Target, a GyrI-like domain-containing protein from Micropruina sp. (possibly a single domain of it): MEISEPLTEPTLVTREAHPAVIVRHLGVRADQLPSLFDAGFPALAASGVPINGPAFAAYHGDPSASFDLDIGFPVAETLGDPVQVGELTVRASELPGGELFGLTHVGPYDTLAQSWDRLATAATERGLQPSGFFEVYVTEPSPEVDPATLRTDLFLVV

Starting design, a 65-residue minibinder: QSYERLANNPEYRLELAEARAEAILVFLILRYSPEERERLFDEMRDGVRRGDAEFVEELFERVRR

In silico complex, binder last:
């Protein structure tokens, strides 16, 4: 999967959706996220489906109540039948495309909220009405990576 | 593969989960002042880090009103 140039300001872009595999969780609360990430990403890695791009996490629907969470990886070819990994189902989906409002965050994850606040505030000022949002973890963390250099791309689906 | 590092590193999965909770909060509190939003982010981060699910749920209910 090709990685685009960083978005240094809140920017409207149009991009093609990309094939992906996901684990989907319906009706989740924010306090459940640690356990869902802890189960979901290893299951995707263990599924045997060839991954060709960075991990992402996506929200569908209105976050004001309960929300649906997709944790996934892009793939070169669409997955056919779902794959069971323990109690989890790895299934075909897409990294979202279409009209997006994006901003690139460069820095540690504990400052992501500042970039989200900037992006969401800019969307409100422009009168955009997002239907969901997602993050792409372009630079995956490791002991060798300086957290100050981590790149995470943030998107609102508009 | 570099794309699988997140799957193998529970510390980073926890950090992402915390950041994710804060991202949801952003959309609920846009009507608040910048100073109040900062305080709410700090409360949310602290609640998630200590595993206080009841506090986190009550925080979301408070801001949804």
């Amino acid at each position: 999967m090709e990685i685009s140039e960083p978005l240094t300001e809140p920017t409207l872009v149009t991009r093609e959706a990309h094939p992906a595999v996901i684990v989907r969780h319906l009706g989740v609360r924010a306090d459940q996220l640690p356990s869902l990430f802890d189960a979901g990403f290893p299951a995707l890695a263990a599924s045997g489906v060839p991954i060709n791009g960075p991990a992402f996490a996506a929200y569908h629907g209105d976050p004001s109540a309960s929300f649906d969470l997709d944790i996934g990886f892009p793939v070169a070819e669409t997955l056919g039948d779902p794959v069971q990994v323990g109690e989890l189902t790895v299934r075909a989906s897409e990294l979202p495309g279409g009209e997006l409002f994006g901003l690139t965050h460069v820095g540690p994850y504990d400052t992501l909220a500042q970039s989200w606040d900037r992006l969401a505030t800019a969307a409100t000022e422009r009168g955009l009405q997002p239907s969901g949002f997602f993050e792409v973890y372009v630079t995956e963390p490791s002991p060798e990576v300086d957290p100050a250099t981590l790149r995470t791309d943030l998107f609102l689906v508009v | 593969q570099s794309y699988e590092r997140l799957a193998n590193n529970p510390e980073y999965r926890l950090e992402l989960a915390e950041a994710r909770a804060e991202a949801i909060l952003v959309f609920l509190i846009l009507r608040y002042s910048p100073e109040e939003r900062e305080r709410l982010f700090d409360e949310m981060r602290d609640g998630v880090r200590r595993g206080d699910a009841e506090f986190v749920e009550e925080l979301f209910e408070r801001v949804r009103r």

The target site combined helix residues (including L33, P34, F37, F41, W116 and A120), strand residues (including Y59, F133, E135 and Y137) and loops bearing Y109, E140 and P141. Nothing was measured in the laboratory: all structures and outcomes were computed. Each trial was built on, and compared with, the best design so far. Substitutions always refer to the binder.

In trial 1, R5A in helix 1 increased predicted affinity. The starting design could not be placed reliably on the target, whereas A5 lay against target E140 and P141 and hydrogen-bonded to E140 through its backbone. A small side chain may have let the helix approach this loop, although there were no earlier contacts to compare. R5A was kept.

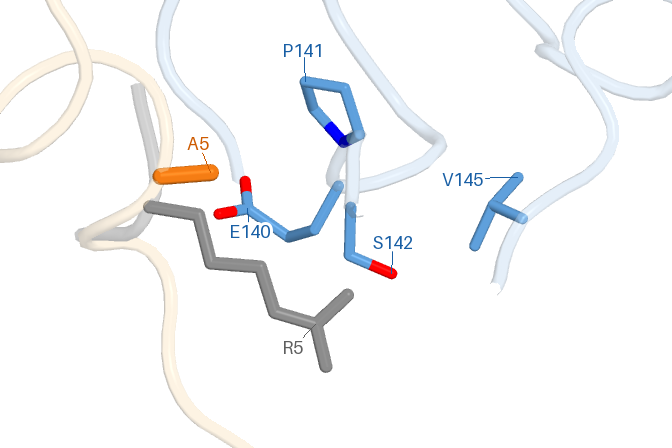
R5A near target E140, P141 and S142, with the old side chain in gray, the new one in orange and target residues in blue. Throughout, dashed lines are the polar contacts of just the one model drawn; the text counts only contacts that most of the models share.

In trial 2, E15V in helix 2 scored far below the best design so far. E15 had rested against target Y109; with valine, the binder's position became uncertain. Valine is short, branched at its β-carbon and less suited to helices, so it may have both fallen short of the tyrosine and unsettled helix 2.

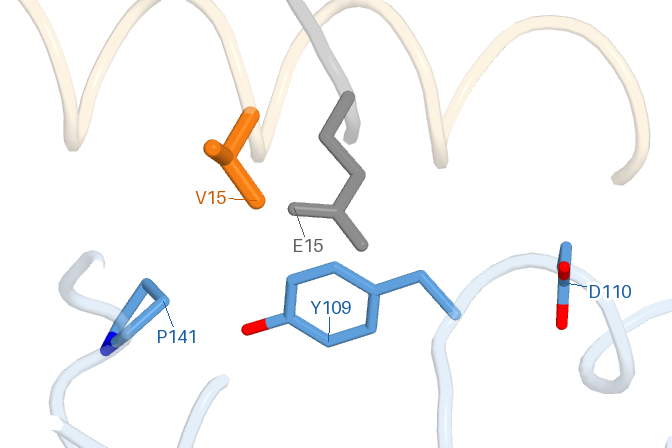
E15V with target Y109, D110 and P141.

Trial 3, R64Y in helix 4, was predicted to impair binding. R64 had touched target S64 and hydrogen-bonded to its backbone, and the variant had no dependable placement. A rigid ring probably could not reproduce the bond made by the long, flexible arginine.

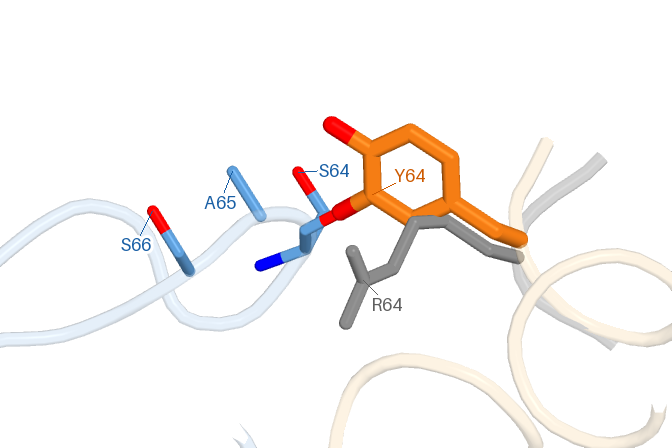
R64Y with target S64, A65 and S66.

With E15D in trial 4, predicted binding was weaker. Aspartate kept the charge but, being one methylene shorter, only grazed target Y109. A new salt bridge between binder E57 and target R29 did not compensate. Together with E15V, this suggested that position 15 needed reach, and that negative charge alone was insufficient.

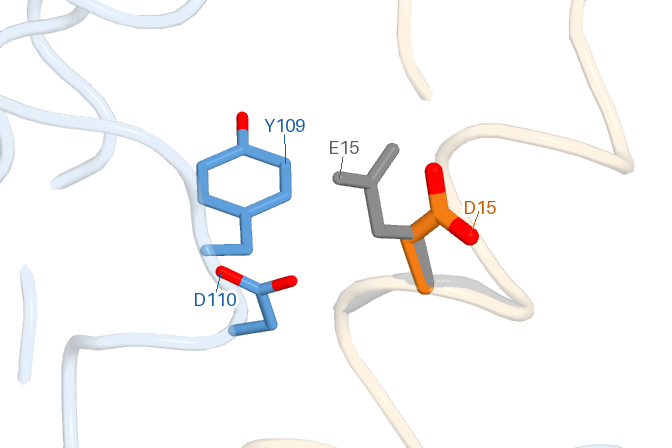
E15D with target Y109 and D110.

Trial 5, E22Q in helix 2, greatly increased predicted affinity. E22 had made only marginal contact with target D110 and A113, whereas Q22 settled against A113. Binder L14 also gained contact with target P34, and binder E57 formed a salt bridge with target R29. Replacing a carboxylate with a similarly sized neutral amide plausibly relieved repulsion from target D110. E22Q was carried forward.

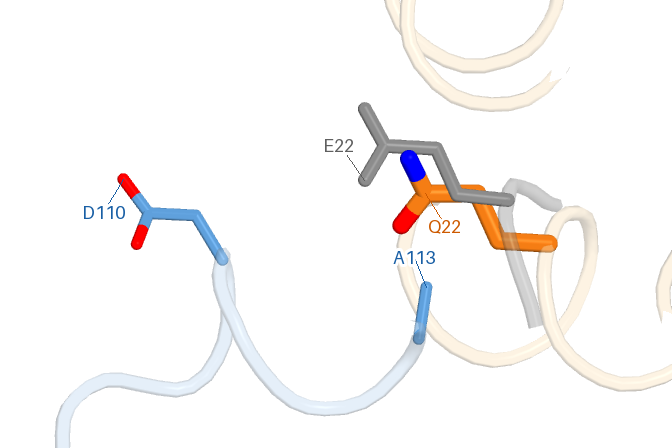
E22Q with target D110 and A113.

In trial 6, R13H+L16W, both in helix 2, was predicted to impair binding severely. R13 had lain across target F37, D38, F41 and P42, forming a salt bridge with D38; histidine lost P42 and made only a hydrogen bond to D38. L16 had contacted target F37, Y109 and Y137; tryptophan gave up F37, added F41 and P141, and hydrogen-bonded to Y109. Binder Y3 also shifted from target N52, G53 and P54 toward L44, A45 and V49. The lost ion pair or the bulkier ring could have been responsible, but neither substitution was tested alone.

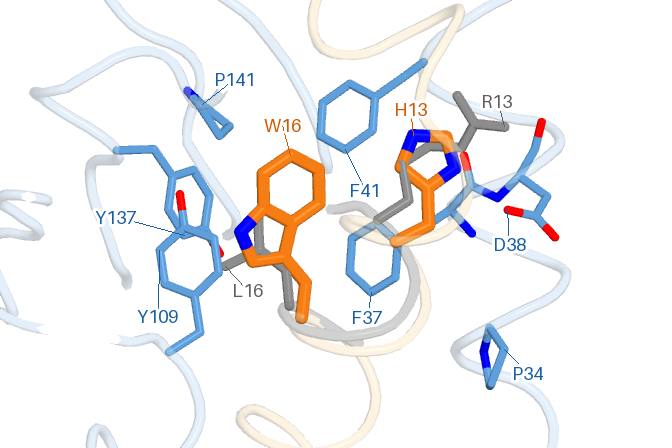
R13H+L16W with target F37, D38, F41, Y109, Y137 and P141.

L14I in helix 2, trial 7, sharply decreased predicted affinity. Leucine had touched target P34, but isoleucine held no consistent contact with the target. Because the two are isomers of similar hydrophobicity, shape was the likelier cause: branching next to the backbone may have kept the side chain from the proline ring.

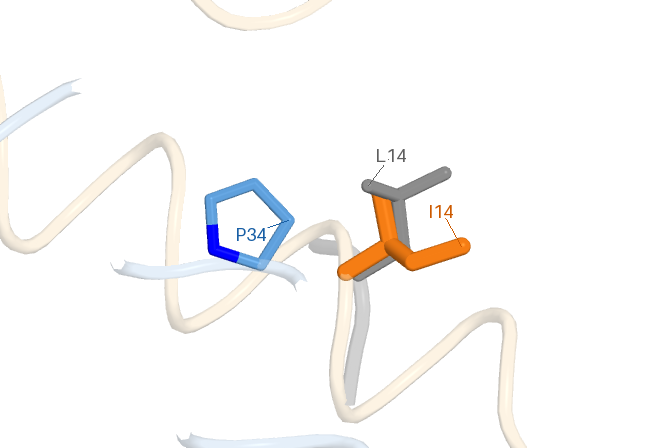
L14I with target P34.

In trial 8, L30V in helix 2 made predicted binding much weaker. L30 had reached target A120, and the shorter valine lost steady contact altogether, although binder E4 gained a backbone hydrogen bond to target E140. Alanine projects little from a helix, so the binder probably had to supply the length.

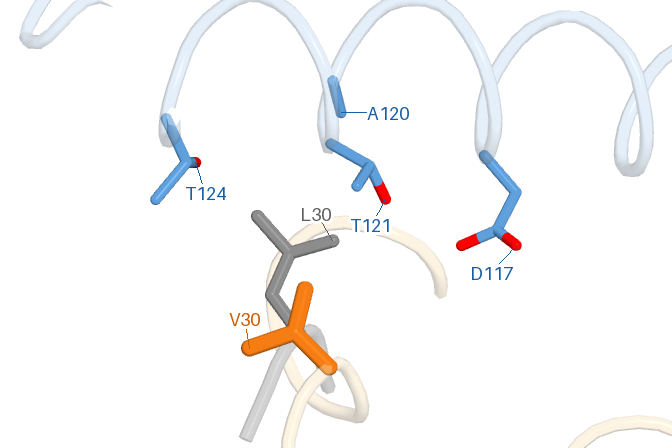
L30V with target D117, A120, T121 and T124.

Trial 9, V26I in helix 2, left predicted affinity essentially unchanged. Isoleucine retained valine's contacts with target W116 and D117 and added A120. There appeared to be room for the extra carbon but no clear benefit from it, and V26 was retained.

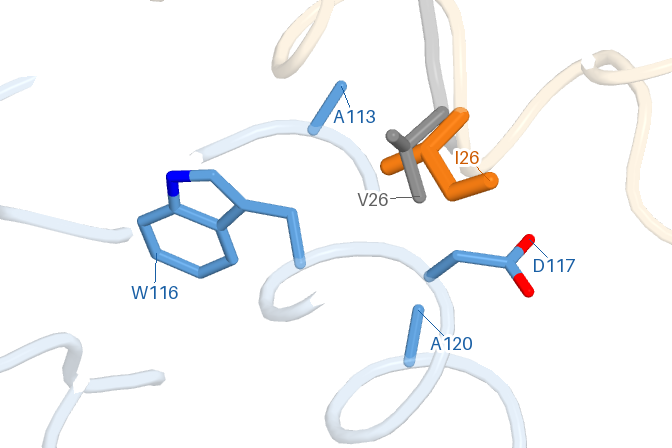
V26I with target A113, W116, D117 and A120.

In trial 10, L6T in helix 1 scored well below the best design so far, by a large margin. Leucine had contacted target F41 and Y137, while threonine kept only F41, and neighboring binder A5 lost target P141. A short, polar side chain was probably a poor match for these aromatic rings.

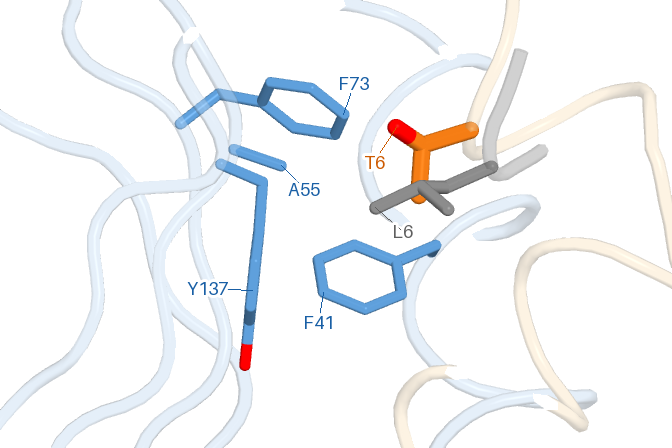
L6T with target F41, A55, F73 and Y137.

Trial 11, L14Q+L28P, both in helix 2, was predicted to improve binding. Q14 preserved the contact with target P34, showing that a polar side chain could serve there. P28 lost the contact that leucine had made with target P63. Nearby, binder F27 gained target P130 while losing W116 and F133, and binder V26 lost target D117. Proline tends to bend helices and may have repositioned this segment, but the contacts did not explain the gain, and neither substitution could be credited separately. Both were kept.

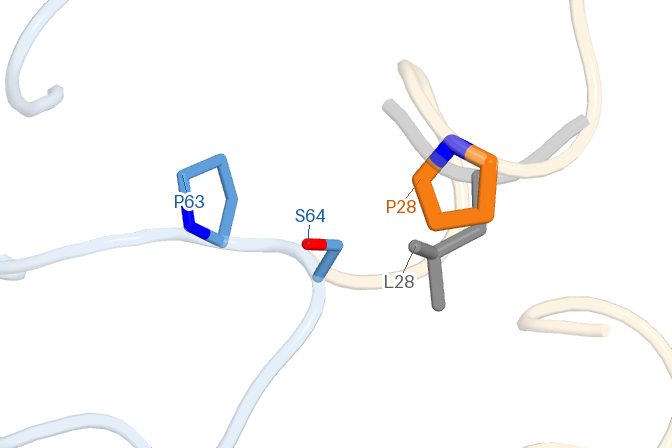
L28P with target P63 and S64.

With A17L in helix 2, trial 12, predicted affinity fell steeply. Alanine had fitted against target L33, P34 and F37, and leucine lost F37 despite its greater size. Binder R13 also lost target F37, binder Q14 lost target P34, and binder L6 lost target P141. New contacts from binder A7, A19 and E57 did not make up for this. The larger side chain probably wedged helix 2 away from a closely fitting surface.

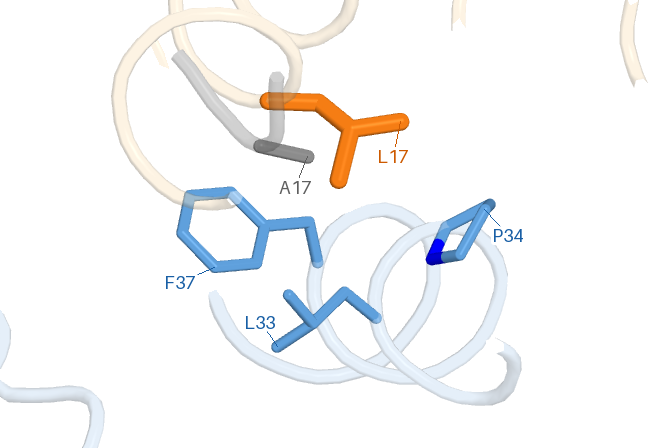
A17L with target L33, P34 and F37.

In trial 13, R20F in helix 2 gave stronger predicted binding. Arginine had contacted target F37, Y59, F133 and E135, forming a salt bridge with E135. Phenylalanine gave up the bridge but kept those neighbors and added L33, A57, A58 and L69. Filling this largely hydrophobic pocket with a ring apparently outweighed the ion pair. The binder's N-terminus also rearranged: Y3 left target N52, G53 and P54, Q1 took over the latter two, and S2 hydrogen-bonded to target E140. R20F was carried forward.

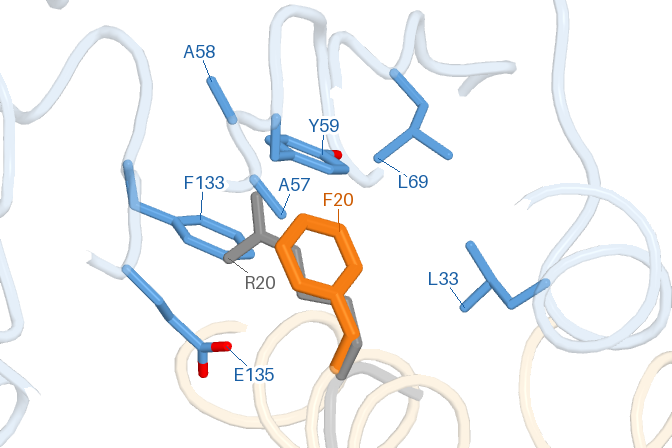
R20F with target L33, A57, Y59, L69, F133 and E135.

Trial 14, L6M, scored about level with the best design so far. Leucine by then contacted only target F41; methionine kept that contact and extended to A55 and P141. Another sizeable nonpolar side chain thus seemed acceptable, but its wider reach brought no advantage, and L6 stayed.

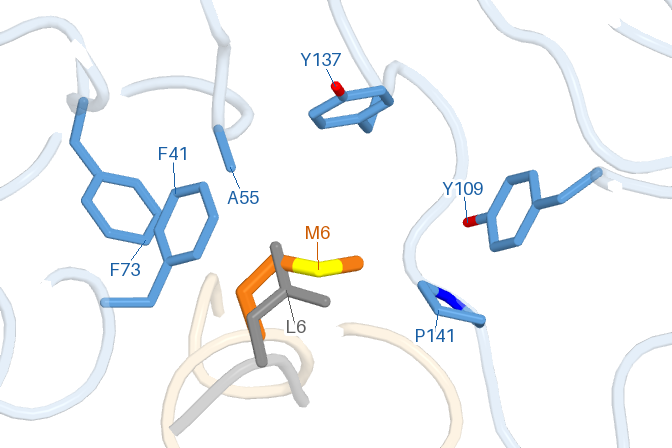
L6M with target F41, A55, Y137 and P141.

In trial 15, L6K decreased predicted affinity. Lysine left target F41 for A55, Y137 and P141 and formed a salt bridge with E140. Binder Y3 lost target L44 and returned to N52, G53 and P54, while binder Q1 lost G53 and P54. Taken with threonine and methionine, this suggested that position 6 needed both length and nonpolar character, for which a salt bridge was no replacement.

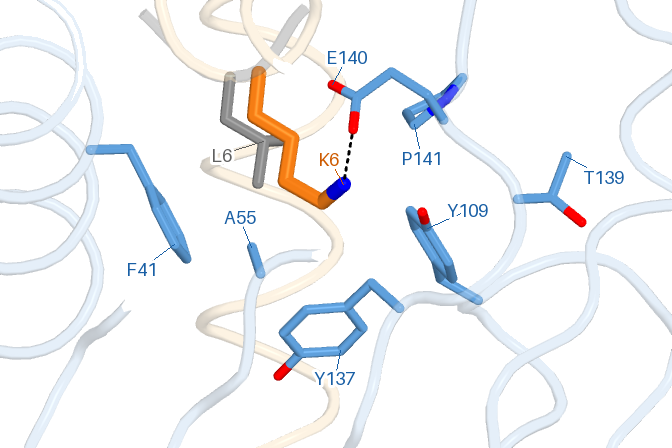
L6K with target F41, A55, Y137, E140 and P141.

E15W, in trial 16, made no appreciable difference to predicted binding. Tryptophan kept glutamate's contact with target Y109, added P108, D110, P147 and L150, and hydrogen-bonded to D110; binder A19 also gained Y109. The result fitted a need for reach rather than charge at position 15, though the contacts did not explain why the larger footprint gave no gain. E15 was retained.

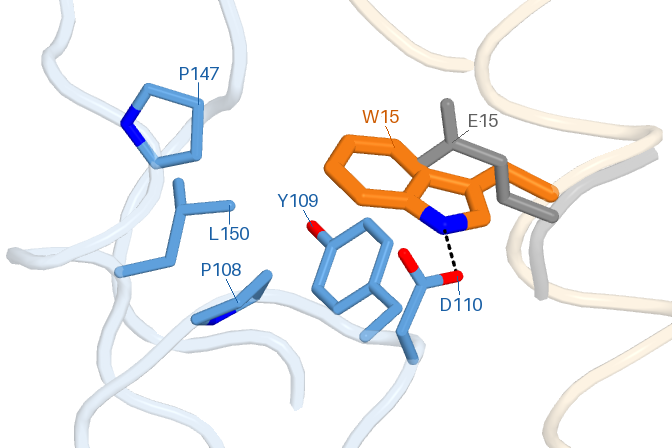
E15W with target P108, Y109, D110, P147 and L150.

In trial 17, F20R+F41I, in helices 2 and 3 respectively, greatly decreased predicted affinity. Arginine restored the salt bridge with target E135, hydrogen-bonded to Y59 and touched W116, but lost A57, A58 and L69. Binder F41 had contacted target A113 and D117, and isoleucine kept only A113. The N-terminal contacts gained in trial 13 also reverted. That trial suggested that losing F20 accounted for part of the decline, but the share due to F41I remained unknown.

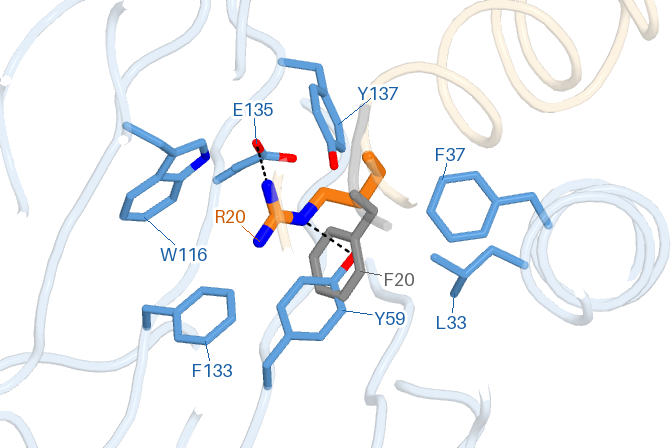
F20R with target L33, F37, Y59, W116, F133 and E135.

The best design overall was that of trial 13, carrying R5A+L14Q+R20F+E22Q+L28P. It scored far above the starting design, and its interface was predicted with confidence.

Final design: QSYEALANNPEYRQELAEAFAQAILVFPILRYSPEERERLFDEMRDGVRRGDAEFVEELFERVRR

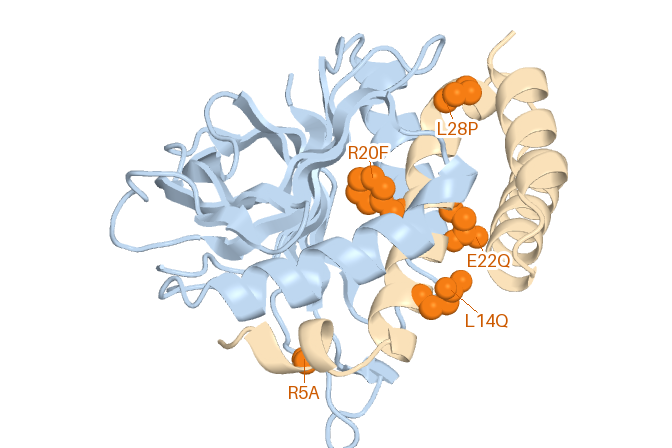
The final complex, with the target in pale blue, the binder in pale orange and side chains that differ from the start as orange spheres.

Overall, the predictions favored an interface carried by binder helix 2, with an aromatic ring at position 20 in the pocket lined by target L33, F37, Y59, L69 and F133. They favored a small residue at 17 against target L33, P34 and F37, and a neutral amide at 22 near target D110 and A113. Reach was preferred at 15 (glutamate or tryptophan, toward target Y109) and at 30 (leucine, toward target A120), while valine and isoleucine served equally at 26. In helix 1, the preferences were alanine at 5 beside target E140 and P141, and leucine or methionine at 6 against target F41; in helix 4, arginine was preferred to tyrosine at 64. Binder Q14 and P28 were supported only as a pair, as was keeping R13 and L16, and the evidence for binder F41 was likewise indirect.

The predictions disfavored bulk at 17, negative charge at 22, isoleucine at 14, short side chains at 15 and 30, and threonine or lysine at 6. At both 6 and 20, they favored nonpolar contact over a salt bridge, and additional contacts alone did not reliably increase predicted affinity.